A minibinder for a Rickettsiales DUF1016 domain-containing protein

Target sequence: MTHFFEHSPLSVQFNSTLVLLNWEIGSRIDQDILKHKRADYGKQIISQLAKELQIKYGRGFDRASLFRMVQFSKFFPDQEIVATLSQQLSWSHFVEIIAISDELKRNYYIEMCRIERWSVRALRSKIDTMLYSANKKT

Starting binder: MAKKITLEELLAQLFEPGGGDEKDDDDLDDDLKDPDDREDEDALLKEIEYLIEKNAKQAFFNFNR

Predicted complex (target, then binder):
């Protein structure tokens, strides 16, 4: 079984809860980073939090995951929009989307996921194809 | 479908990447050296732990209901 919460009402509710939790965690870390106003503080605090949280809650709180939560909150600052999108997109969808730096491209892929109901694997494939074409062009 | 699971198992599944190794190789292992930064880190850590446990408890009850 590769998908823990696929295709059930509880799965949708659980995915939305997870997405919003990760948003809140990222938002609080970002607020703390902004208070300190040092570029290297953010890497230091994320590394330290990952050490502590992994001990208690496991590998889901490694450095990469915390960084993604912070990026997520920065790219999607409106919690109401996140709540709405999370009913249609899982955390794994957002992980793929936040790797895209261009806001217009992020919005395009969100809309395509909604309309075409892309799986995370399909979304990843579409993004990889776009990145390959962009690199080839440069 | 999942049966009743422990809170620890639920948390592990929530935060594991699907099907892959999560790599945490050659990252910077920087400790916070400034005492004021360490105090702020402790407060932030407690707040994050509160958020995790609050939301995990809600999800745990909903999933096991």
């Amino acid at each position: 079984m590769t998908h823990f919460f696929e295709h059930s009402p509880l799965s949708v509710q659980f995915n939305s809860t997870l997405v919003l939790l990760n948003w809140e965690i990222g938002s609080r870390i970002d607020q703390d980073i902004l208070k300190h106003k040092r570029a290297d503080y953010g890497k230091q605090i994320i590394s330290q939090l990952a050490k502590e949280l992994q001990i208690k809650y496991g590998r889901g709180f490694d450095r990469a995951s915390l960084f993604r939560m912070v990026q997520f909150s920065k790219f999607f600052p409106d919690q109401e929009i996140v709540a709405t999108l999370s009913q249609q997109l899982s955390w794994s969808h957002f992980v793929e989307i936040i790797a895209i730096s261009d806001e217009l491209k992020r919005n395009y892929y969100i809309e395509m996921c909604r309309i075409e109901r892309w799986s995370v694997r399909a979304l990843r494939s579409k993004i990889d194809t776009m990145l390959y074409s962009a690199n080839k062009k440069t | 479908m999942a049966k009743k699971i422990t809170l620890e198992e639920l948390l592990a599944q929530l935060f594991e990447p699907g099907g892959g190794d999560e790599k945490d190789d050659d990252d910077l292992d920087d400790d916070l050296k400034d005492p004021d930064d360490r105090e702020d880190e402790d407060a932030l850590l407690k707040e994050i732990e509160y958020l995790i446990e609050k939301n995990a408890k809600q999800a745990f009850f909903n999933f096991n209901r």

All structures and binding effects here are model predictions, not experimental findings.

The first candidate, Q13M/E16K/L51A, is evaluated for binding, and the predicted effect is neutral. Originally, binder Gln13 has no steady partner, Glu16 grazes target Gly60, and Leu51 rests against target Glu24. The variant cannot be placed reliably, so its contacts are unknown, and the starting design stays.

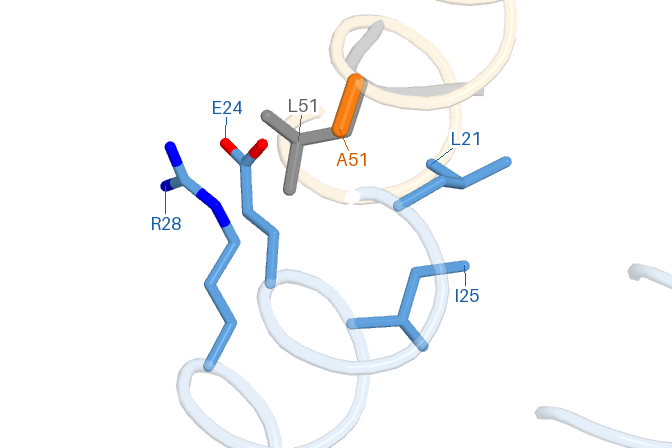
L51A near target Leu21, Glu24, Ile25 and Arg28, with the old side chain gray, the new one orange and target residues blue. Only one of the repeated predictions is pictured each time, with dashes for its possible hydrogen bonds; some don't hold up in repeat predictions, and the text doesn't count them.

As for Q13A, the binder is predicted to bind about as well as before. Alanine meets target Phe14 where glutamine had no steady contact, but the pose shifts and binder Phe15 leaves target Gly60. Gains and losses may cancel, and the mutation is dropped.

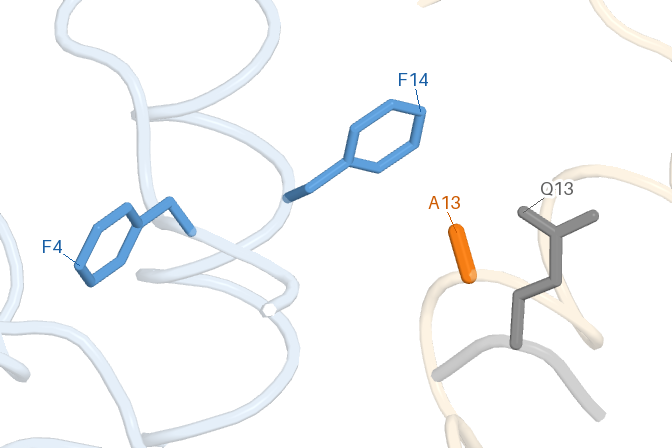
Q13A near target Phe4 and Phe14.

All told, the I52V variant is expected to bind no differently. In the binder's second helix, Ile52 touches target Ile25, Tyr57 and Phe61. The smaller valine keeps only the aromatic partners, apparently enough here, but is not adopted.

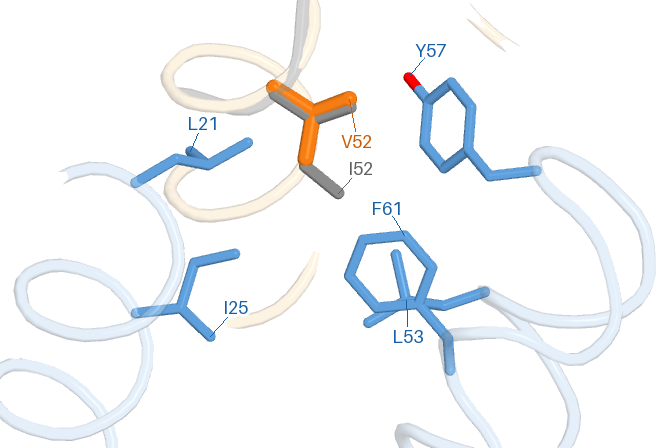
I52V near target Ile25, Tyr57 and Phe61.

For D21W/D40L/L44W, the prediction is unfavorable. Binder Asp21 has no steady partner, Asp40 hydrogen-bonds to target His36, and Leu44 nestles among target Arg28, Ile29, Asp32, Ile45 and Leu49. Tryptophan may overfill that pocket, and leucine cannot keep the side-chain hydrogen bond, but no dependable pose tests either idea.

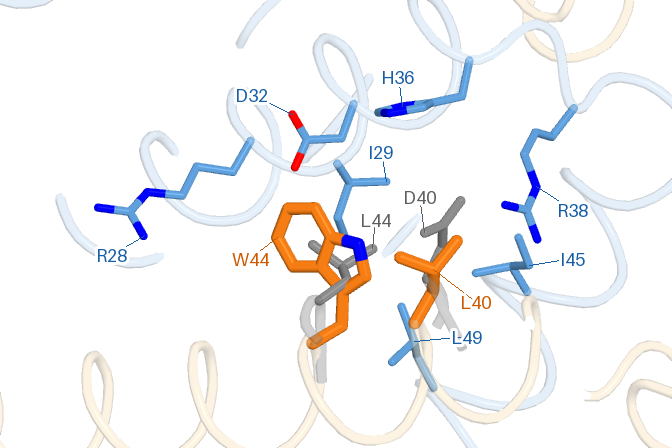
L44W and D40L near target Ile29, His36, Ile45 and Leu49.

With L28Q/D29Y/E49D, modelled binding ends up about the same. Binder loop residues 28 and 29 have no steady contacts to lose, while Glu49 forms a salt bridge with target Lys56. Aspartate keeps the charge with less reach, though the pose is too uncertain to show whether the bridge survives. Nothing is carried forward.

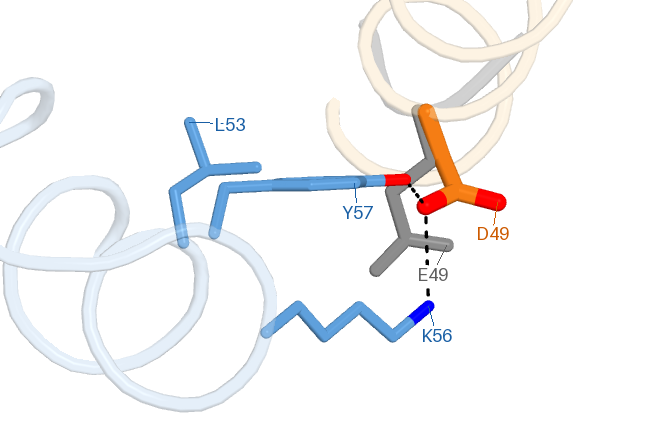
E49D near target Leu53, Lys56 and Tyr57.

The D27Q/L32W/L44Y variant is predicted to bind more weakly. It removes the charge pairing binder Asp27 with target Arg63, enlarges Leu32 beside target Gln44 and Gln48, and again puts an aromatic ring in Leu44's pocket. Crowding or the lost salt bridge could be responsible, but the new arrangement is unresolved.

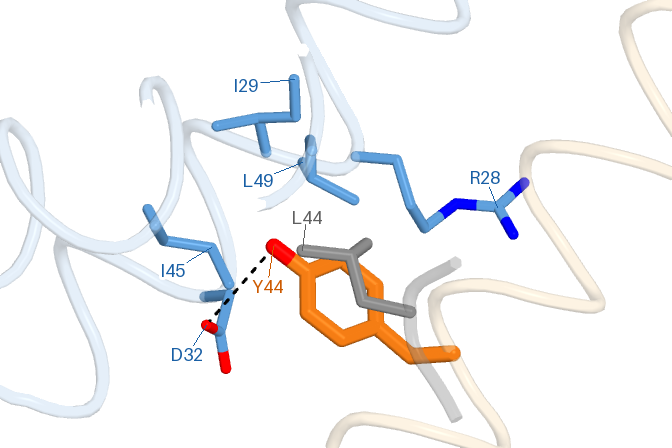
L44Y near target Ile29, Ile45 and Leu49.

The computed verdict on D40Y/E49D is unfavorable, with no trustworthy pose. Since E49D appeared in a neutral candidate, suspicion falls on replacing binder Asp40. Tyrosine would relieve repulsion from target Asp32, but may be too bulky to preserve the hydrogen bond to target His36.

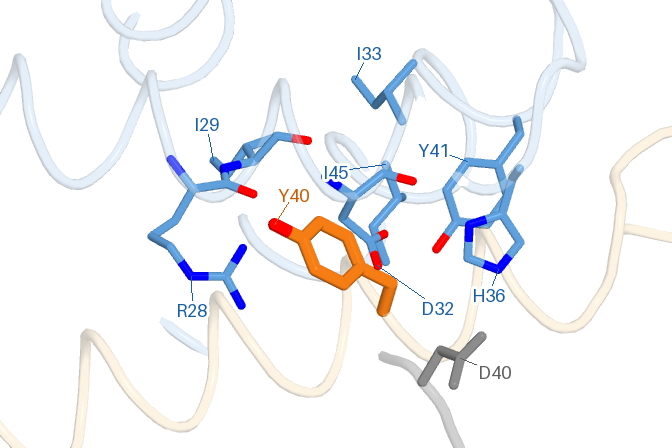
D40Y, laid onto the earlier design's pose, near target Asp32, His36 and Tyr41.

As for E22D/L44P, predicted binding ends up worse. Binder Glu22 has no steady contact, whereas proline at 44 would both underfill the pocket and disrupt the helix. The variant's placement is uncertain, but every candidate replacing Leu44 has fared worse, always alongside other mutations.

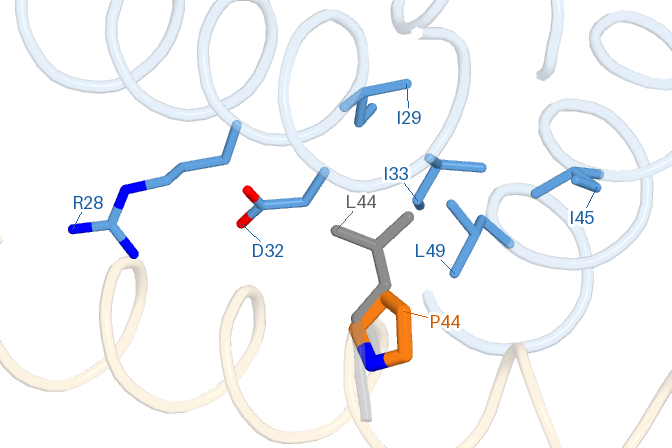
L44P near target Ile29, Ile45 and Leu49.

Overall, D29E/E47D/I48F is expected to bind more weakly. Binder Asp29 has no steady partner, but Glu47 pairs with target Arg28, and Ile48 fits among target Ile25, Ile29, Leu49 and Leu53. A shorter acid may fall short and a rigid ring may crowd the groove, although no reliable pose confirms this.

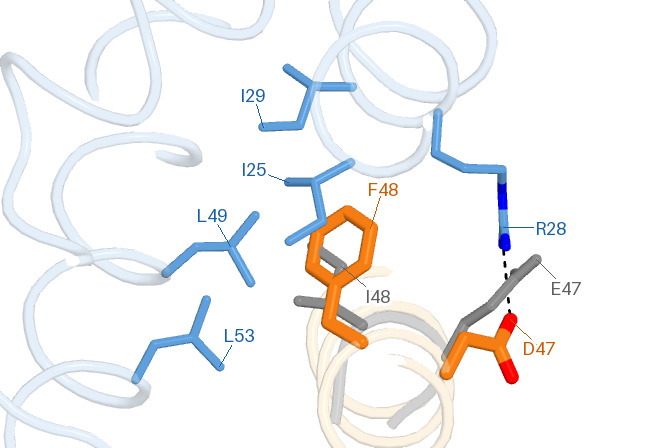
I48F and E47D near target Ile25, Arg28, Ile29 and Leu53.

For A59L, the predicted effect is favorable. Late in the binder's second helix, alanine reaches only target Phe14, while leucine also covers target Gln13 and Thr17. The larger side chain probably buries more nonpolar surface, and this becomes the best design so far.

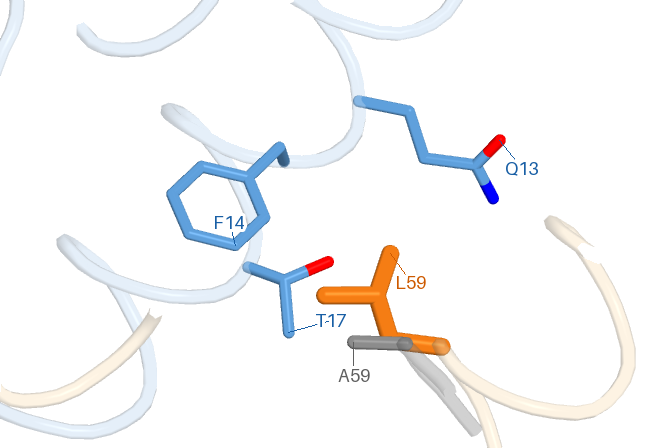
A59L near target Gln13, Phe14 and Thr17.

With E22D added, the binder is modelled to bind about as well as before. Its loop glutamate has no steady partner, and aspartate merely brushes target Ala64. The mutation is set aside, and its neutrality suggests that proline caused the loss in E22D/L44P.

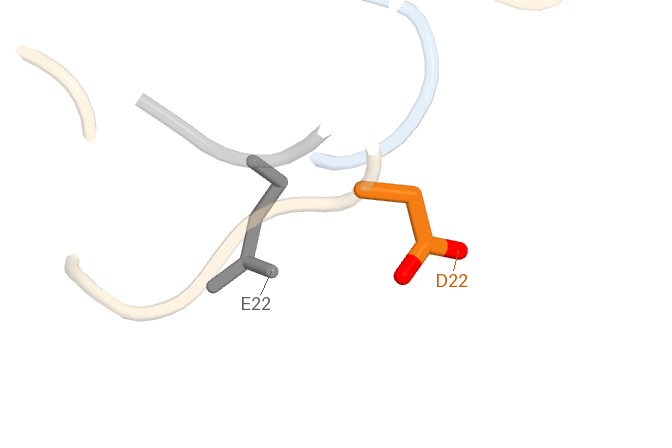
E22D, with the old binder laid onto the new pose and no target residue near enough to draw.

Taken together, E41H/I52L is predicted to weaken binding. Binder Glu41 lies along target Ile45 and Gln48, and Ile52 now contacts target Leu21, Ile25, Tyr57 and Phe61. Leucine branches differently from isoleucine and valine and may fit less well, but histidine could equally be responsible, and the pose is unresolved.

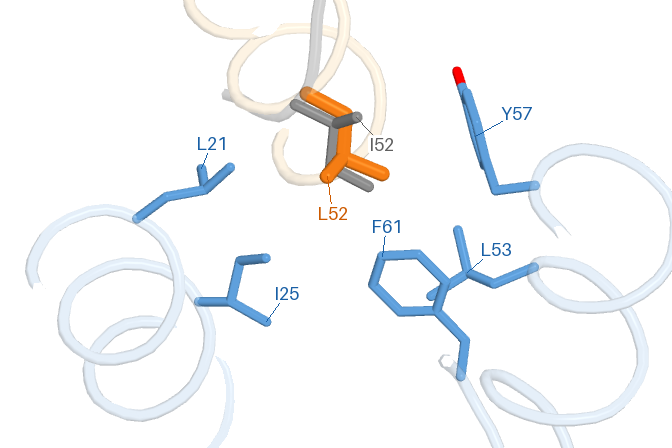
I52L near target Leu21, Ile25, Tyr57 and Phe61.

The prediction for G18L/E22G is favorable. Neither binder position had a steady contact. Leu18, in the first helix, now just grazes target Trp91 and Ser92, while Gly22 remains free. These contacts hardly explain the gain, though leucine may steady the helix and glycine may ease the loop. Both mutations are kept.

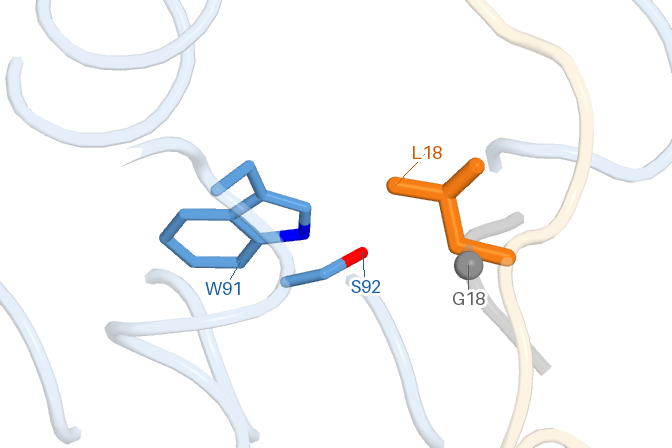
G18L near target Trp91 and Ser92.

As for P17A/D36E/N55R, the binder is expected to bind better. Binder Asn55 touched only target Thr17, whereas arginine also stretches along Leu20 and Leu21 and forms a salt bridge with Glu24. Binder residue 17 trades target Arg59 for Phe14, Leu18 settles against target Phe61 and Met69, and residue 36 stays unengaged. Arginine's nonpolar stem and charged tip suit its site, but the first helix's resettling may matter as much. All three are carried forward.

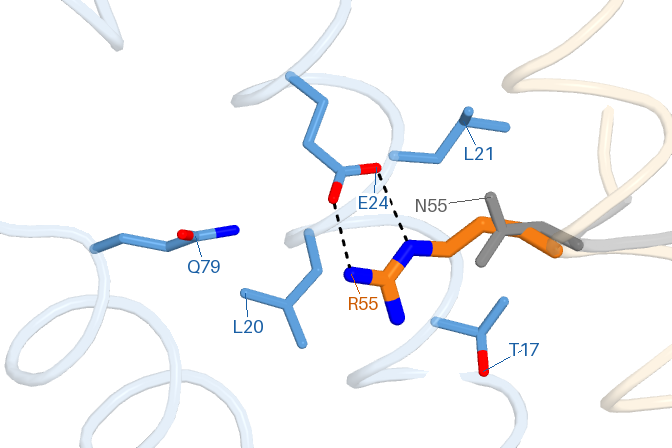
N55R near target Thr17, Leu20, Leu21 and Glu24.

All told, the F15M/K23P/N62A variant is predicted to bind no differently. Methionine keeps binder Phe15's contacts with target Tyr57 and Phe61, suggesting that a ring is unnecessary there. Binder residues 23 and 62 only skim the target before and after, and the candidate is not retained.

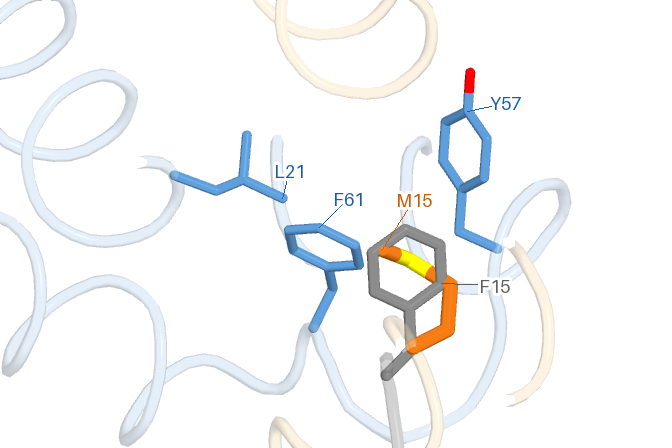
F15M near target Leu21, Tyr57 and Phe61.

For F15M/D25Q/L28E, the computed effect is favorable. Binder Met15 again meets target Tyr57 and Phe61, residue 25 keeps its backbone hydrogen bond to target Arg63, and residue 28 remains free. Binder Leu51 gains target Ile25, but the contacts do not reveal which mutation helps. This becomes the best design so far.

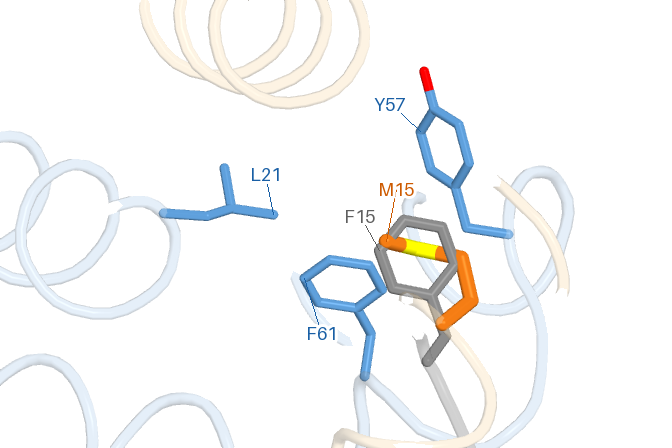
F15M beside target Leu21, Tyr57 and Phe61.

With L51F/F63L, predicted binding ends up about the same. Phenylalanine at binder position 51 adds target Arg28 to leucine's partners, Glu24 and Ile25. Leucine at 63 keeps target Leu10 but loses Phe5. The changes may offset each other, and neither is kept.

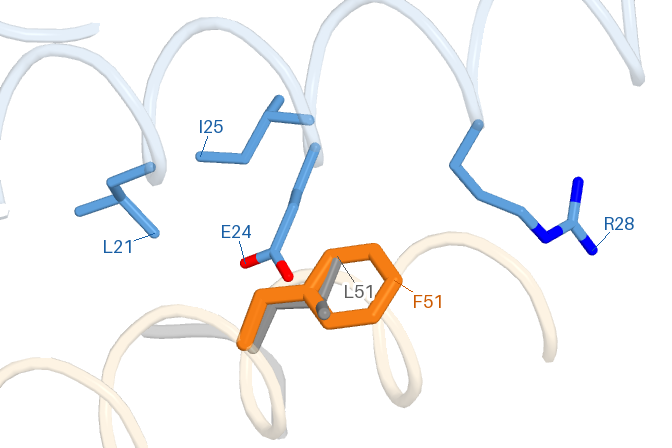
L51F near target Glu24, Ile25 and Arg28.

The A17P/D24Q/I52V variant is expected to bind far more weakly. Binder Asp24 hydrogen-bonds to target Gln54 and the Arg63 backbone and lies against Asp62 and Arg63, whereas glutamine keeps just a backbone hydrogen bond to Arg63. Pro17 leaves target Phe14 for Arg59 and Gly60, binder Leu18 loses target Gly60 and Phe61, and Val52 loses target Ile25. Since I52V alone was neutral earlier, disturbance of the first helix and loop seems the likelier cause.

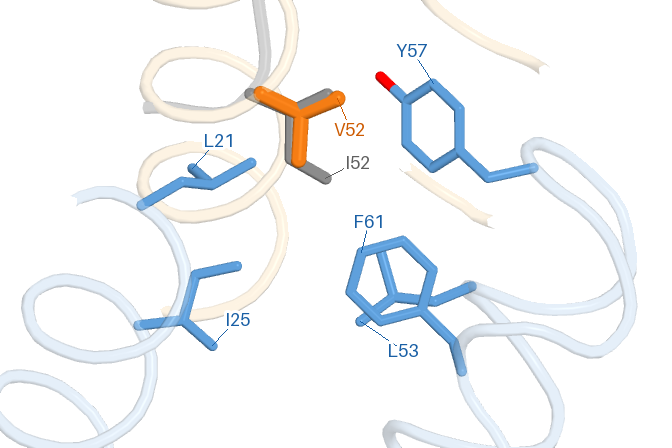
I52V near target Leu21, Ile25, Tyr57 and Phe61.

The predicted effect of L18E/D24S/E53N is unfavorable. Binder Glu18 gains a hydrogen bond to target Asn22 but loses Met69 and brings charge against nonpolar Leu18 and Phe61 of the target. Ser24 exchanges aspartate's network for a hydrogen bond to the target's Ala64 backbone, and Asn53 loses glutamate's hydrogen bond to target Tyr57. Any of these could contribute.

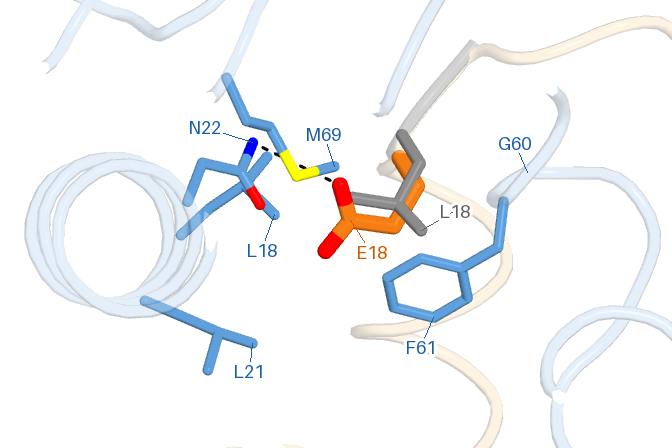
L18E near target Leu18, Asn22, Phe61 and Met69.

The best design overall carries F15M/P17A/G18L/E22G/D25Q/L28E/D36E/N55R/A59L. It is predicted to bind far better than the start, with a confidently modelled interface.

Final binder: MAKKITLEELLAQLMEALGGDGKDQDDEDDDLKDPEDREDEDALLKEIEYLIEKRAKQLFFNFNR

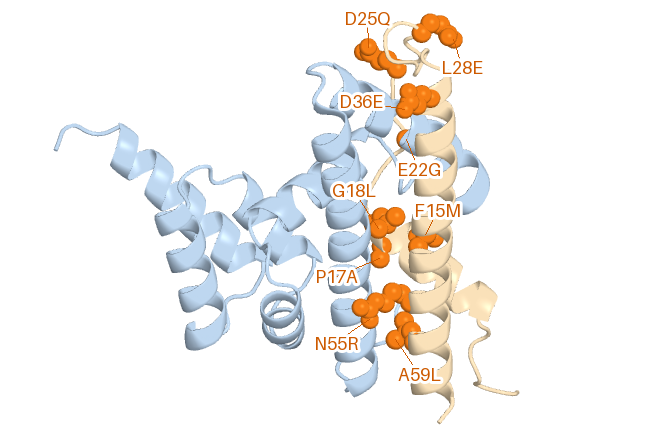
The final complex, with the target pale blue, the binder pale orange and side chains that differ from the start as orange spheres.

The predictions favor a binder that lays aliphatic side chains along this target's nonpolar surface. Binder Leu44, Ile48 and Ile52 cover the stretch from target Ile29 and Leu49 to Tyr57 and Phe61, and Met15 and Leu18 join them around Phe61. Leucine at 59, beside target Phe14 and Thr17, is the only gain isolated to one mutation. Position 15 accepts methionine or phenylalanine, and 52 tolerated valine in the starting design.

Around this core, the favored design pairs binder Arg55 with target Glu24, Glu47 with Arg28 and Glu49 with Lys56, while Asp24, Asp40 and Glu53 hydrogen-bond to target Gln54, His36 and Tyr57, respectively. The predictions argue against aromatic rings at binder positions 44 and 48, proline at 44, charge at 18, and replacing Asp24 or Asp40, though each warning comes from candidates carrying several mutations.